# Substitutions in a minibinder against Paenibacillus asparaginase

Target, asparaginase from Paenibacillus (possibly a single domain): MFVMLIEWETAYNEVLKEKIRHREEEREKFFMLFNIFCHEVKRVNPELFPVCLKLEELMNEAFGDLITERQQCI

Starting minibinder: SPRSRRAAKRLRIAEQLVELVEEFFAATGGGDPTEAREELREALPPPEEEEDDDEEADDAFMRVFSRFFKVAVSRVGSPRVQEIFERLL

Modelled complex:
């Protein structure tokens, strides 16, 4: 009985860890694809340059700590 | 709290993404952005709810962002941009 309660708590903690890891992976995926998206849009449709600049500004605000850290590494 | 400020910021940014749809339509040959804007707005929490869970606010931002991407990809019409979007799914 007591061992089963500890095992349940351990399994619950593993579910929480997996949920957090998946969320971080999703954010990293979106950030990477956002950069590729903006690059391609600017290349194929110059009329979208002003819109892409606004979008980049919004995403810099939304992912500021992640984007800032990568800029510092450059 | 820093987390509450981040969540509020991301919801504000999500609302600005809704407004940016109109500029995307204007730059890509025109058309009526109303349906696309409504689809993005449906992903936002109800306007009378101010104190959302940080996790819920972040999820709403990601839903709006994903819907914005879908609209943007269809407006651009580039096969390479379409391929990039499909990798998100």
């Amino acid at each position: 009985m007591f061992v089963m309660l500890i095992e349940w708590e351990t399994a619950y903690n593993e579910v929480l860890k997996e949920k957090i890891r998946h969320r971080e992976e999703e954010r990293e995926k979106f950030f990477m694809l956002f950069n590729i998206f903006c690059h391609e849009v600017k290349r194929v449709n110059p009329e979208l340059f002003p819109v892409c600049l606004k979008l980049e500004e919004l995403m810099n605000e939304a992912f500021g700590d992640l984007i800032t850290e990568r800029q510092q590494c450059i | 709290s820093p987390r509450s400020r981040r969540a509020a910021k991301r919801l504000r940014i999500a609302e600005q993404l809704v407004e940016l749809v109109e500029e995307f339509f204007a730059a890509t040959g025109g058309g009526d952005p109303t349906e696309a804007r409504e689809e993005l707005r449906e992903a936002l929490p109800p306007p009378e709810e101010e104190e959302d869970d940080d996790e819920e606010a972040d999820d709403a931002f990601m839903r709006v962002f994903s819907r914005f991407f879908k609209v943007a990809v269809s407006r651009v019409g580039s096969p390479r941009v379409q391929e990039i979007f499909e990798r998100l799914l």

All structures and effects on binding here were computed from predictions of the interface, and none was measured.

## Round 1

F24K/E55Y was predicted to bind far worse than the starting design. In binder helix 1, F24 had rested against target L48 and V51, while E55 in helix 3 lay along target R23. The variant could not be placed reliably. Putting charged lysine against nonpolar residues was a plausible cost, but the tyrosine may also have contributed.

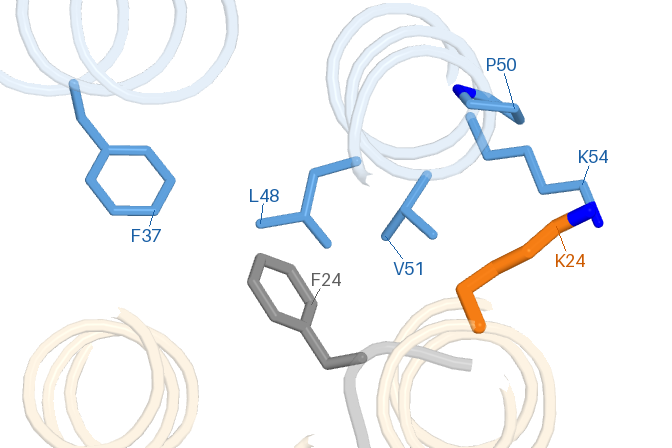
F24K laid onto the earlier pose near target L48 and V51, with the old side chain gray, the new one orange and target residues blue. Each close-up shows one of several predicted models, with close polar atoms joined by dashes; only those that persist from model to model count as bonds in the text.

## Round 2

R10A/I13F/D58E/R80Y was expected to be a weaker binder. Binder R10 had hydrogen-bonded to the backbone of target A62, despite lying near positively charged R27, and binder I13 had touched target L58, E61 and A62. Binder D58 had formed salt bridges with target R23 and R27, and binder R80 with target E40. No dependable pose emerged to show which change mattered.

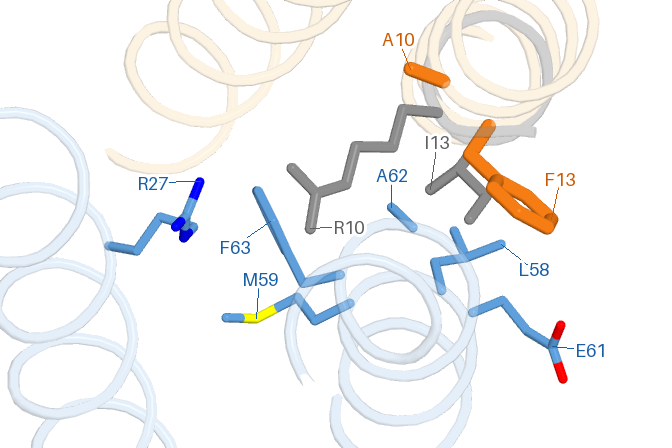
I13F and R10A beside target R27, L58, E61 and A62.

## Round 3

D58I was predicted to bind about as well as the starting design, which remained the running best. Isoleucine gave up the aspartate's salt bridges and lay against target R27, F63 and L66. Binder E55 now paired with R27, so a neighboring acid and the new nonpolar contacts may have made up for the loss.

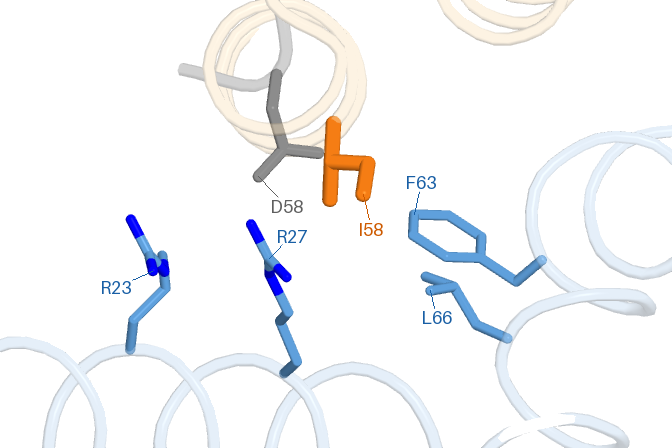
D58I among target R23, R27, F63 and L66.

## Round 4

R12H/E23W/F24I/V76Y was expected to be a much weaker binder. It removed the charges that paired binder R12 with target E61 and binder E23 with target K54. It also put a branched side chain at 24 and a large ring where binder V76 had met target V41. Lost charge pairing and crowding were both possible causes, but the pose was too uncertain to tell.

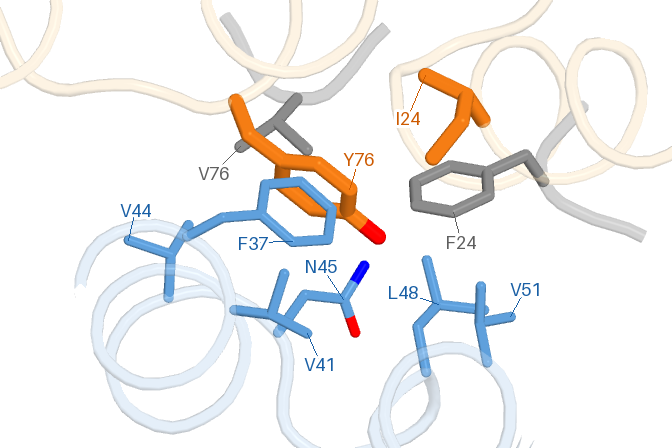
V76Y and F24I near target V41, L48 and V51.

## Round 5

With R10E/E23V/D59S/I84V, the design was predicted to bind worse. Binder E23 and D59 could no longer form salt bridges with target K54 and R23, and position 10 reversed its charge. In helix 4, valine shortened the side chain that had reached target L33, I36 and E40. Without a reliable pose, these effects could not be separated.

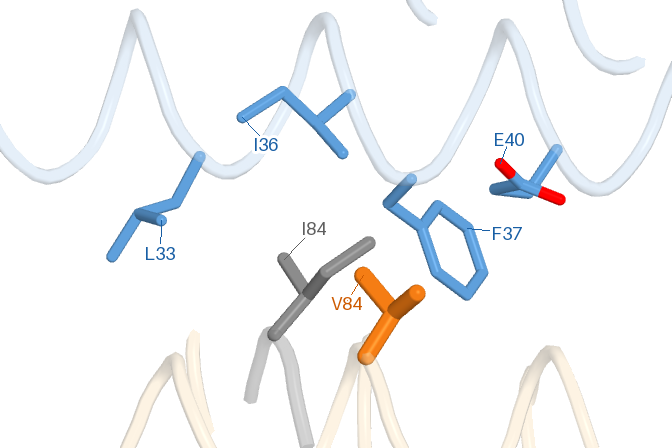
I84V facing target L33, I36 and E40.

## Round 6

K9Q/F24L/F68L/F69K was expected to be a weaker binder. Binder K9 had leaned on target E61, and the phenylalanines had covered nonpolar surface: F24 at target L48 and V51, F68 at L55, and F69 at F34 and F37. The variant's placement was uncertain, though trading these rings for leucines and a charged lysine plausibly left that surface poorly covered.

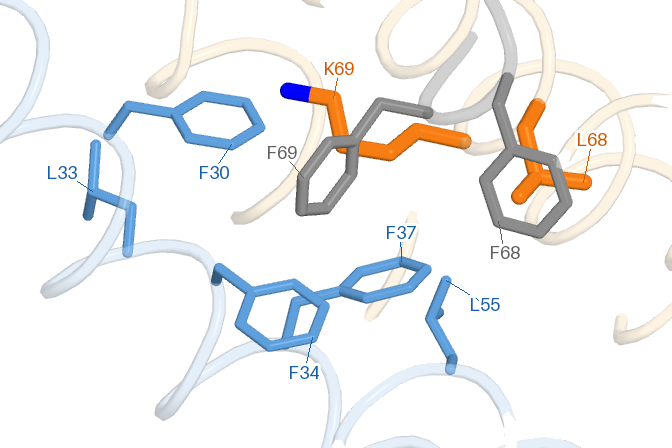
F69K and F68L beside target F34, F37 and L55.

## Round 7

F24Y alone was predicted to bind worse, and it yielded no trustworthy pose. Tyrosine differs from phenylalanine only by a hydroxyl. The site beside target L48 and V51 therefore probably lacked either room for that group or a hydrogen-bonding partner for it.

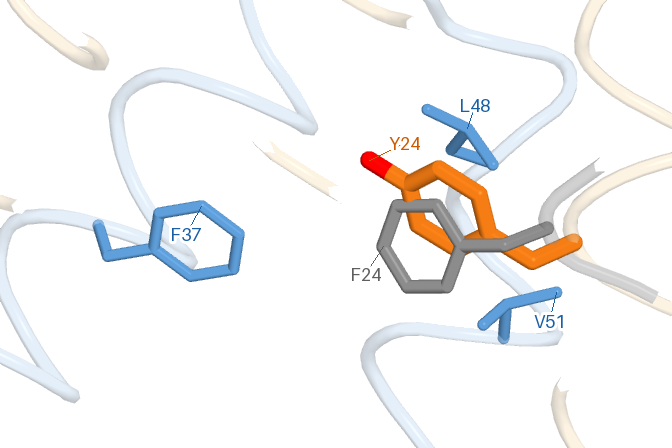
F24Y near target F37, L48 and V51.

## Round 8

A27I/V81L was predicted to bind better and became the running best. In binder helix 1, isoleucine kept the alanine's contact with target L48 and extended to E47. In helix 4, leucine retained target F37 and E40 and added I36. Binder F65 also gained target L55, L58 and A62, while binder R10 lost both its hydrogen bond and its unfavorable closeness to target R27. Larger nonpolar side chains probably filled spare room, although neither substitution was tested alone.

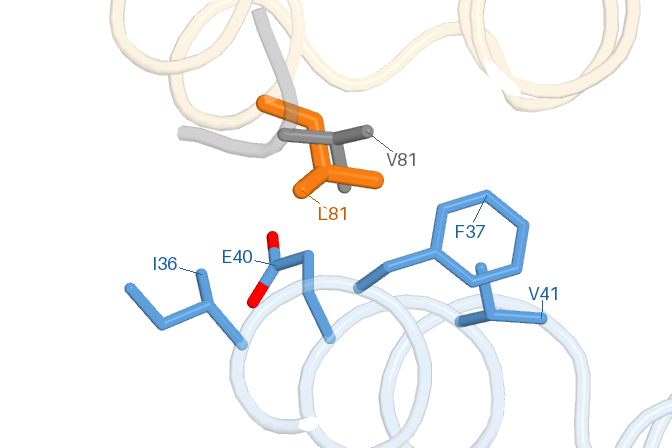
V81L against target I36, F37 and E40.

## Round 9

F69N/I84M was expected to be a far weaker binder than the running best. Binder F69 had nestled among target F30, F34 and F37, whereas asparagine only grazed F37, and the binder shifted on the target. Methionine at 84 still met target I36, as isoleucine had. Withdrawing a ring from the aromatic cluster was thus the likelier cause.

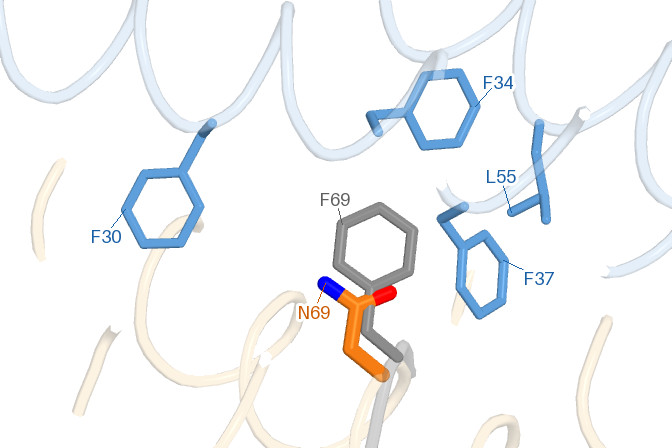
F69N facing target F30, F34 and F37.

## Round 10

D58Q/S66L left predicted binding essentially unchanged and was not kept. Glutamine exchanged the aspartate's salt bridge with target R27 for contact with F63. Leucine settled against target F30, which serine had scarcely reached. The changes may have offset each other, but together with round 3 they suggested that the charge at binder position 58 was dispensable.

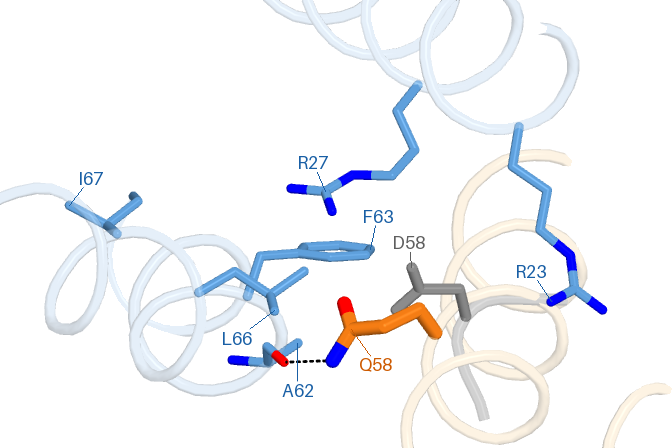
D58Q near target R23, R27 and F63.

## Round 11

L20I was expected to be a stronger binder and joined A27I/V81L in the running best. This helix 1 residue touched target V51, K54 and L55 both before and after. Elsewhere, binder E23 regained its salt bridge with target K54, and binder F69 reached target L55 and M59. Isoleucine branches closer to the backbone than leucine, which may have adjusted how the neighboring side chains sat.

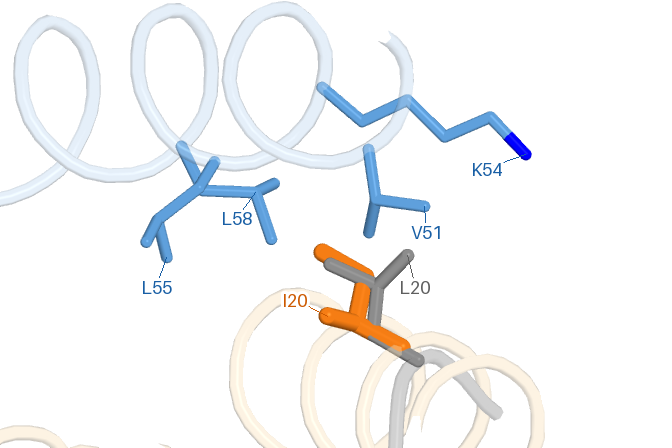
L20I against target V51, K54 and L55.

## Round 12

R12W/D54E/F61Y/F69M was predicted to bind worse. Tryptophan swapped the salt bridge with target E61 for contact with L58. Binder position 54 went from marginal contact with target R23 to nothing persistent, and tyrosine at 61 kept target A62 and F63. Methionine at 69 still touched target F30, F34 and F37 but lost L55 and M59. That shorter reach and the missing salt bridge were both plausible costs.

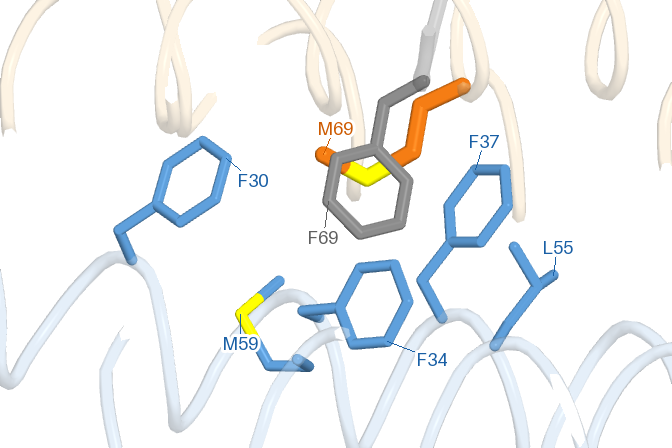
F69M among target F30, F34, F37, L55 and M59.

## Round 13

L88F made no real difference to predicted binding, so the running best stood. Near the end of binder helix 4, either residue touched target L33 and made a backbone hydrogen bond to target K29. Binder V76 lost contact with target V44. The larger ring found no new partner, suggesting that extra bulk offered little here.

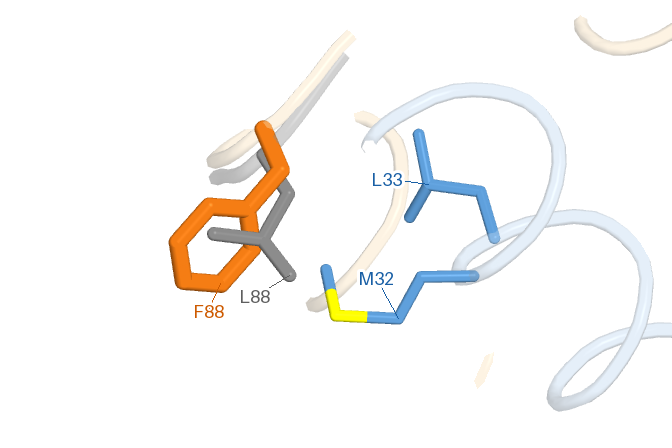
L88F beside target M32 and L33.

## Round 14

I20L/F68L was predicted to bind far worse. The restored leucine at 20 lost target V51, and leucine at 68 only brushed target L55, against which phenylalanine had rested. Binder F69 also lost L55, and binder F65 lost target A62 and F63. The variant was simply the round 8 design plus F68L, and the drop exceeded the gain from L20I, suggesting that the F68 ring helped support the helix 3 contacts.

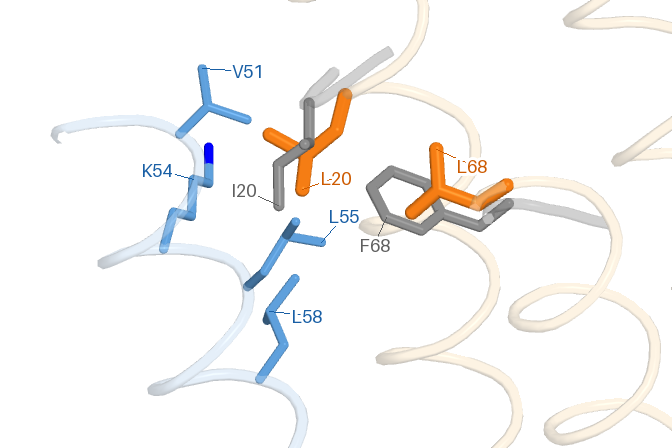
I20L and F68L around target V51, K54 and L55.

## Round 15

I13Y/I20L/E23Y/E55K was expected to be a much weaker binder, and no reliable pose was found. Tyrosines replaced binder I13, beside target E61 and A62, and binder E23, the partner of target K54. Position 20, facing target V51, K54 and L55, reverted to leucine. E55K put a positive charge where glutamate had paired with target K19, so repulsion was one possible contributor.

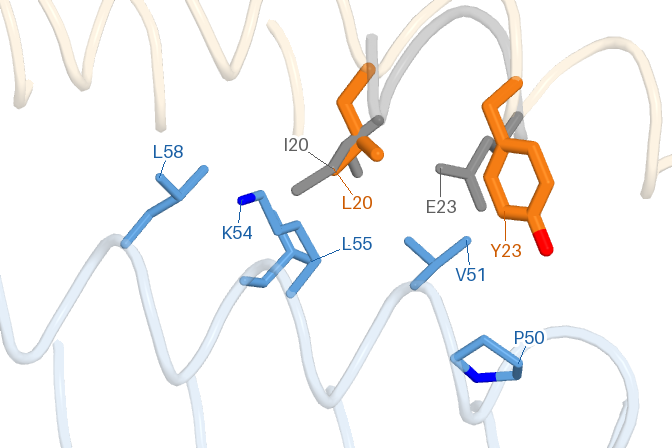
I20L and E23Y near target V51, K54 and L55.

## Round 16

F69Q/S78D was predicted to bind far worse. Glutamine held none of the ring's contacts with target F30, F34, F37, L55 and M59, and the pose moved. In the binder loop before helix 4, S78 had hydrogen-bonded to target E40, whereas aspartate only skimmed V44. An uncovered hydrophobic patch and repulsion from E40 could each have contributed.

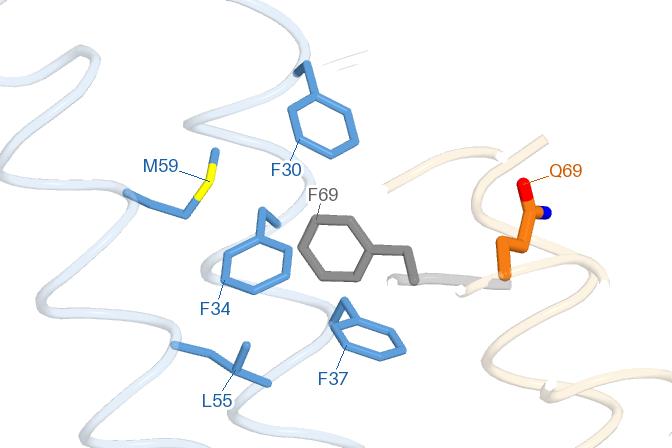
F69Q facing target F30, F34, F37, L55 and M59.

## Round 17

S66T/L89Q was expected to be a weaker binder. Threonine, like serine, hardly reached target F30. The binder's terminal L89 had covered target F30 and L33, but glutamine made no lasting contact, and several helix 1 contacts also disappeared. Losing the nonpolar terminal side chain seemed the likelier explanation.

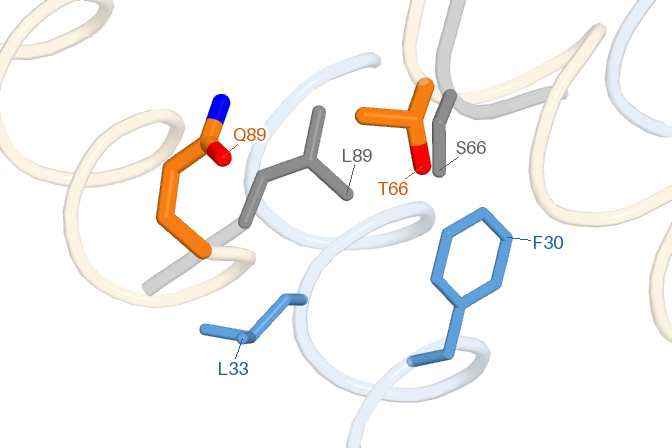
L89Q and S66T near target F30 and L33.

## Round 18

I20L/F24M/F61M/L88N was predicted to bind better and became the running best. Leucine at 20 kept target V51, K54 and L55. Methionine at 24 retained target L48 and V51 but lost F37, while methionine at 61 retained target A62 and F63. Asparagine at 88 preserved the contact with target L33 and the backbone hydrogen bond to K29. Binder D59 gained a salt bridge with target R23, and binder E23 lost its contacts with target V51 and K54.

These contacts did not clearly explain the gain. Flexible, nonpolar methionine may have fitted position 24 more easily than the earlier replacements, but no substitution here could be credited alone.

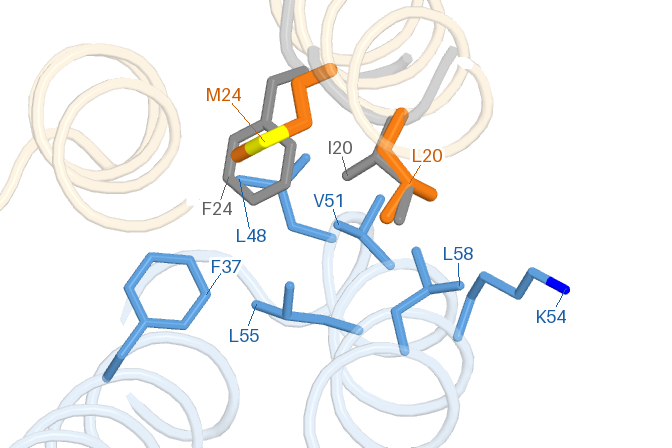
I20L and F24M beside target L48, V51, K54 and L55.

## What this target wants from a binder

The round 18 design was the best overall, with a confidently modelled interface, and was predicted to bind far better than the start. It carried F24M/A27I/F61M/V81L/L88N, with position 20 back at leucine.

Final minibinder: SPRSRRAAKRLRIAEQLVELVEEMFAITGGGDPTEAREELREALPPPEEEEDDDEEADDAMMRVFSRFFKVAVSRVGSPRLQEIFERNL

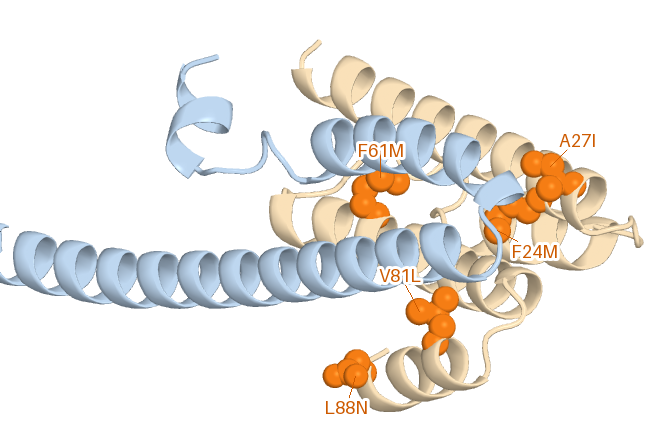
The whole final complex, with the target pale blue, the binder pale orange and side chains that differ from the start as orange spheres.

The predictions favored an aromatic center on binder helix 3, with F65, F68 and F69 covering the surface formed by target F30, F34, F37, L55 and M59. Every variant that replaced F68 or F69 was predicted to bind worse, although each carried other substitutions too.

Around that center, they favored nonpolar side chains: leucine or isoleucine at binder position 20, methionine or phenylalanine at 24, and isoleucine at 27, along target L48, V51 and L55. Binder L81 suited target I36 and F37, and binder L89 suited target F30. Binder positions 58 and 88 tolerated quite different residues.

At the edges, the favored design paired binder R12 with target E61, binder S78 with target E40, and binder E55 and D59 with the basic patch at target K19 and R23. The predictions argued against tyrosine at 24 and, less directly, against polar residues at 69 or 89, a smaller side chain at 68, and like charges at 55 or 78 facing target K19 or E40.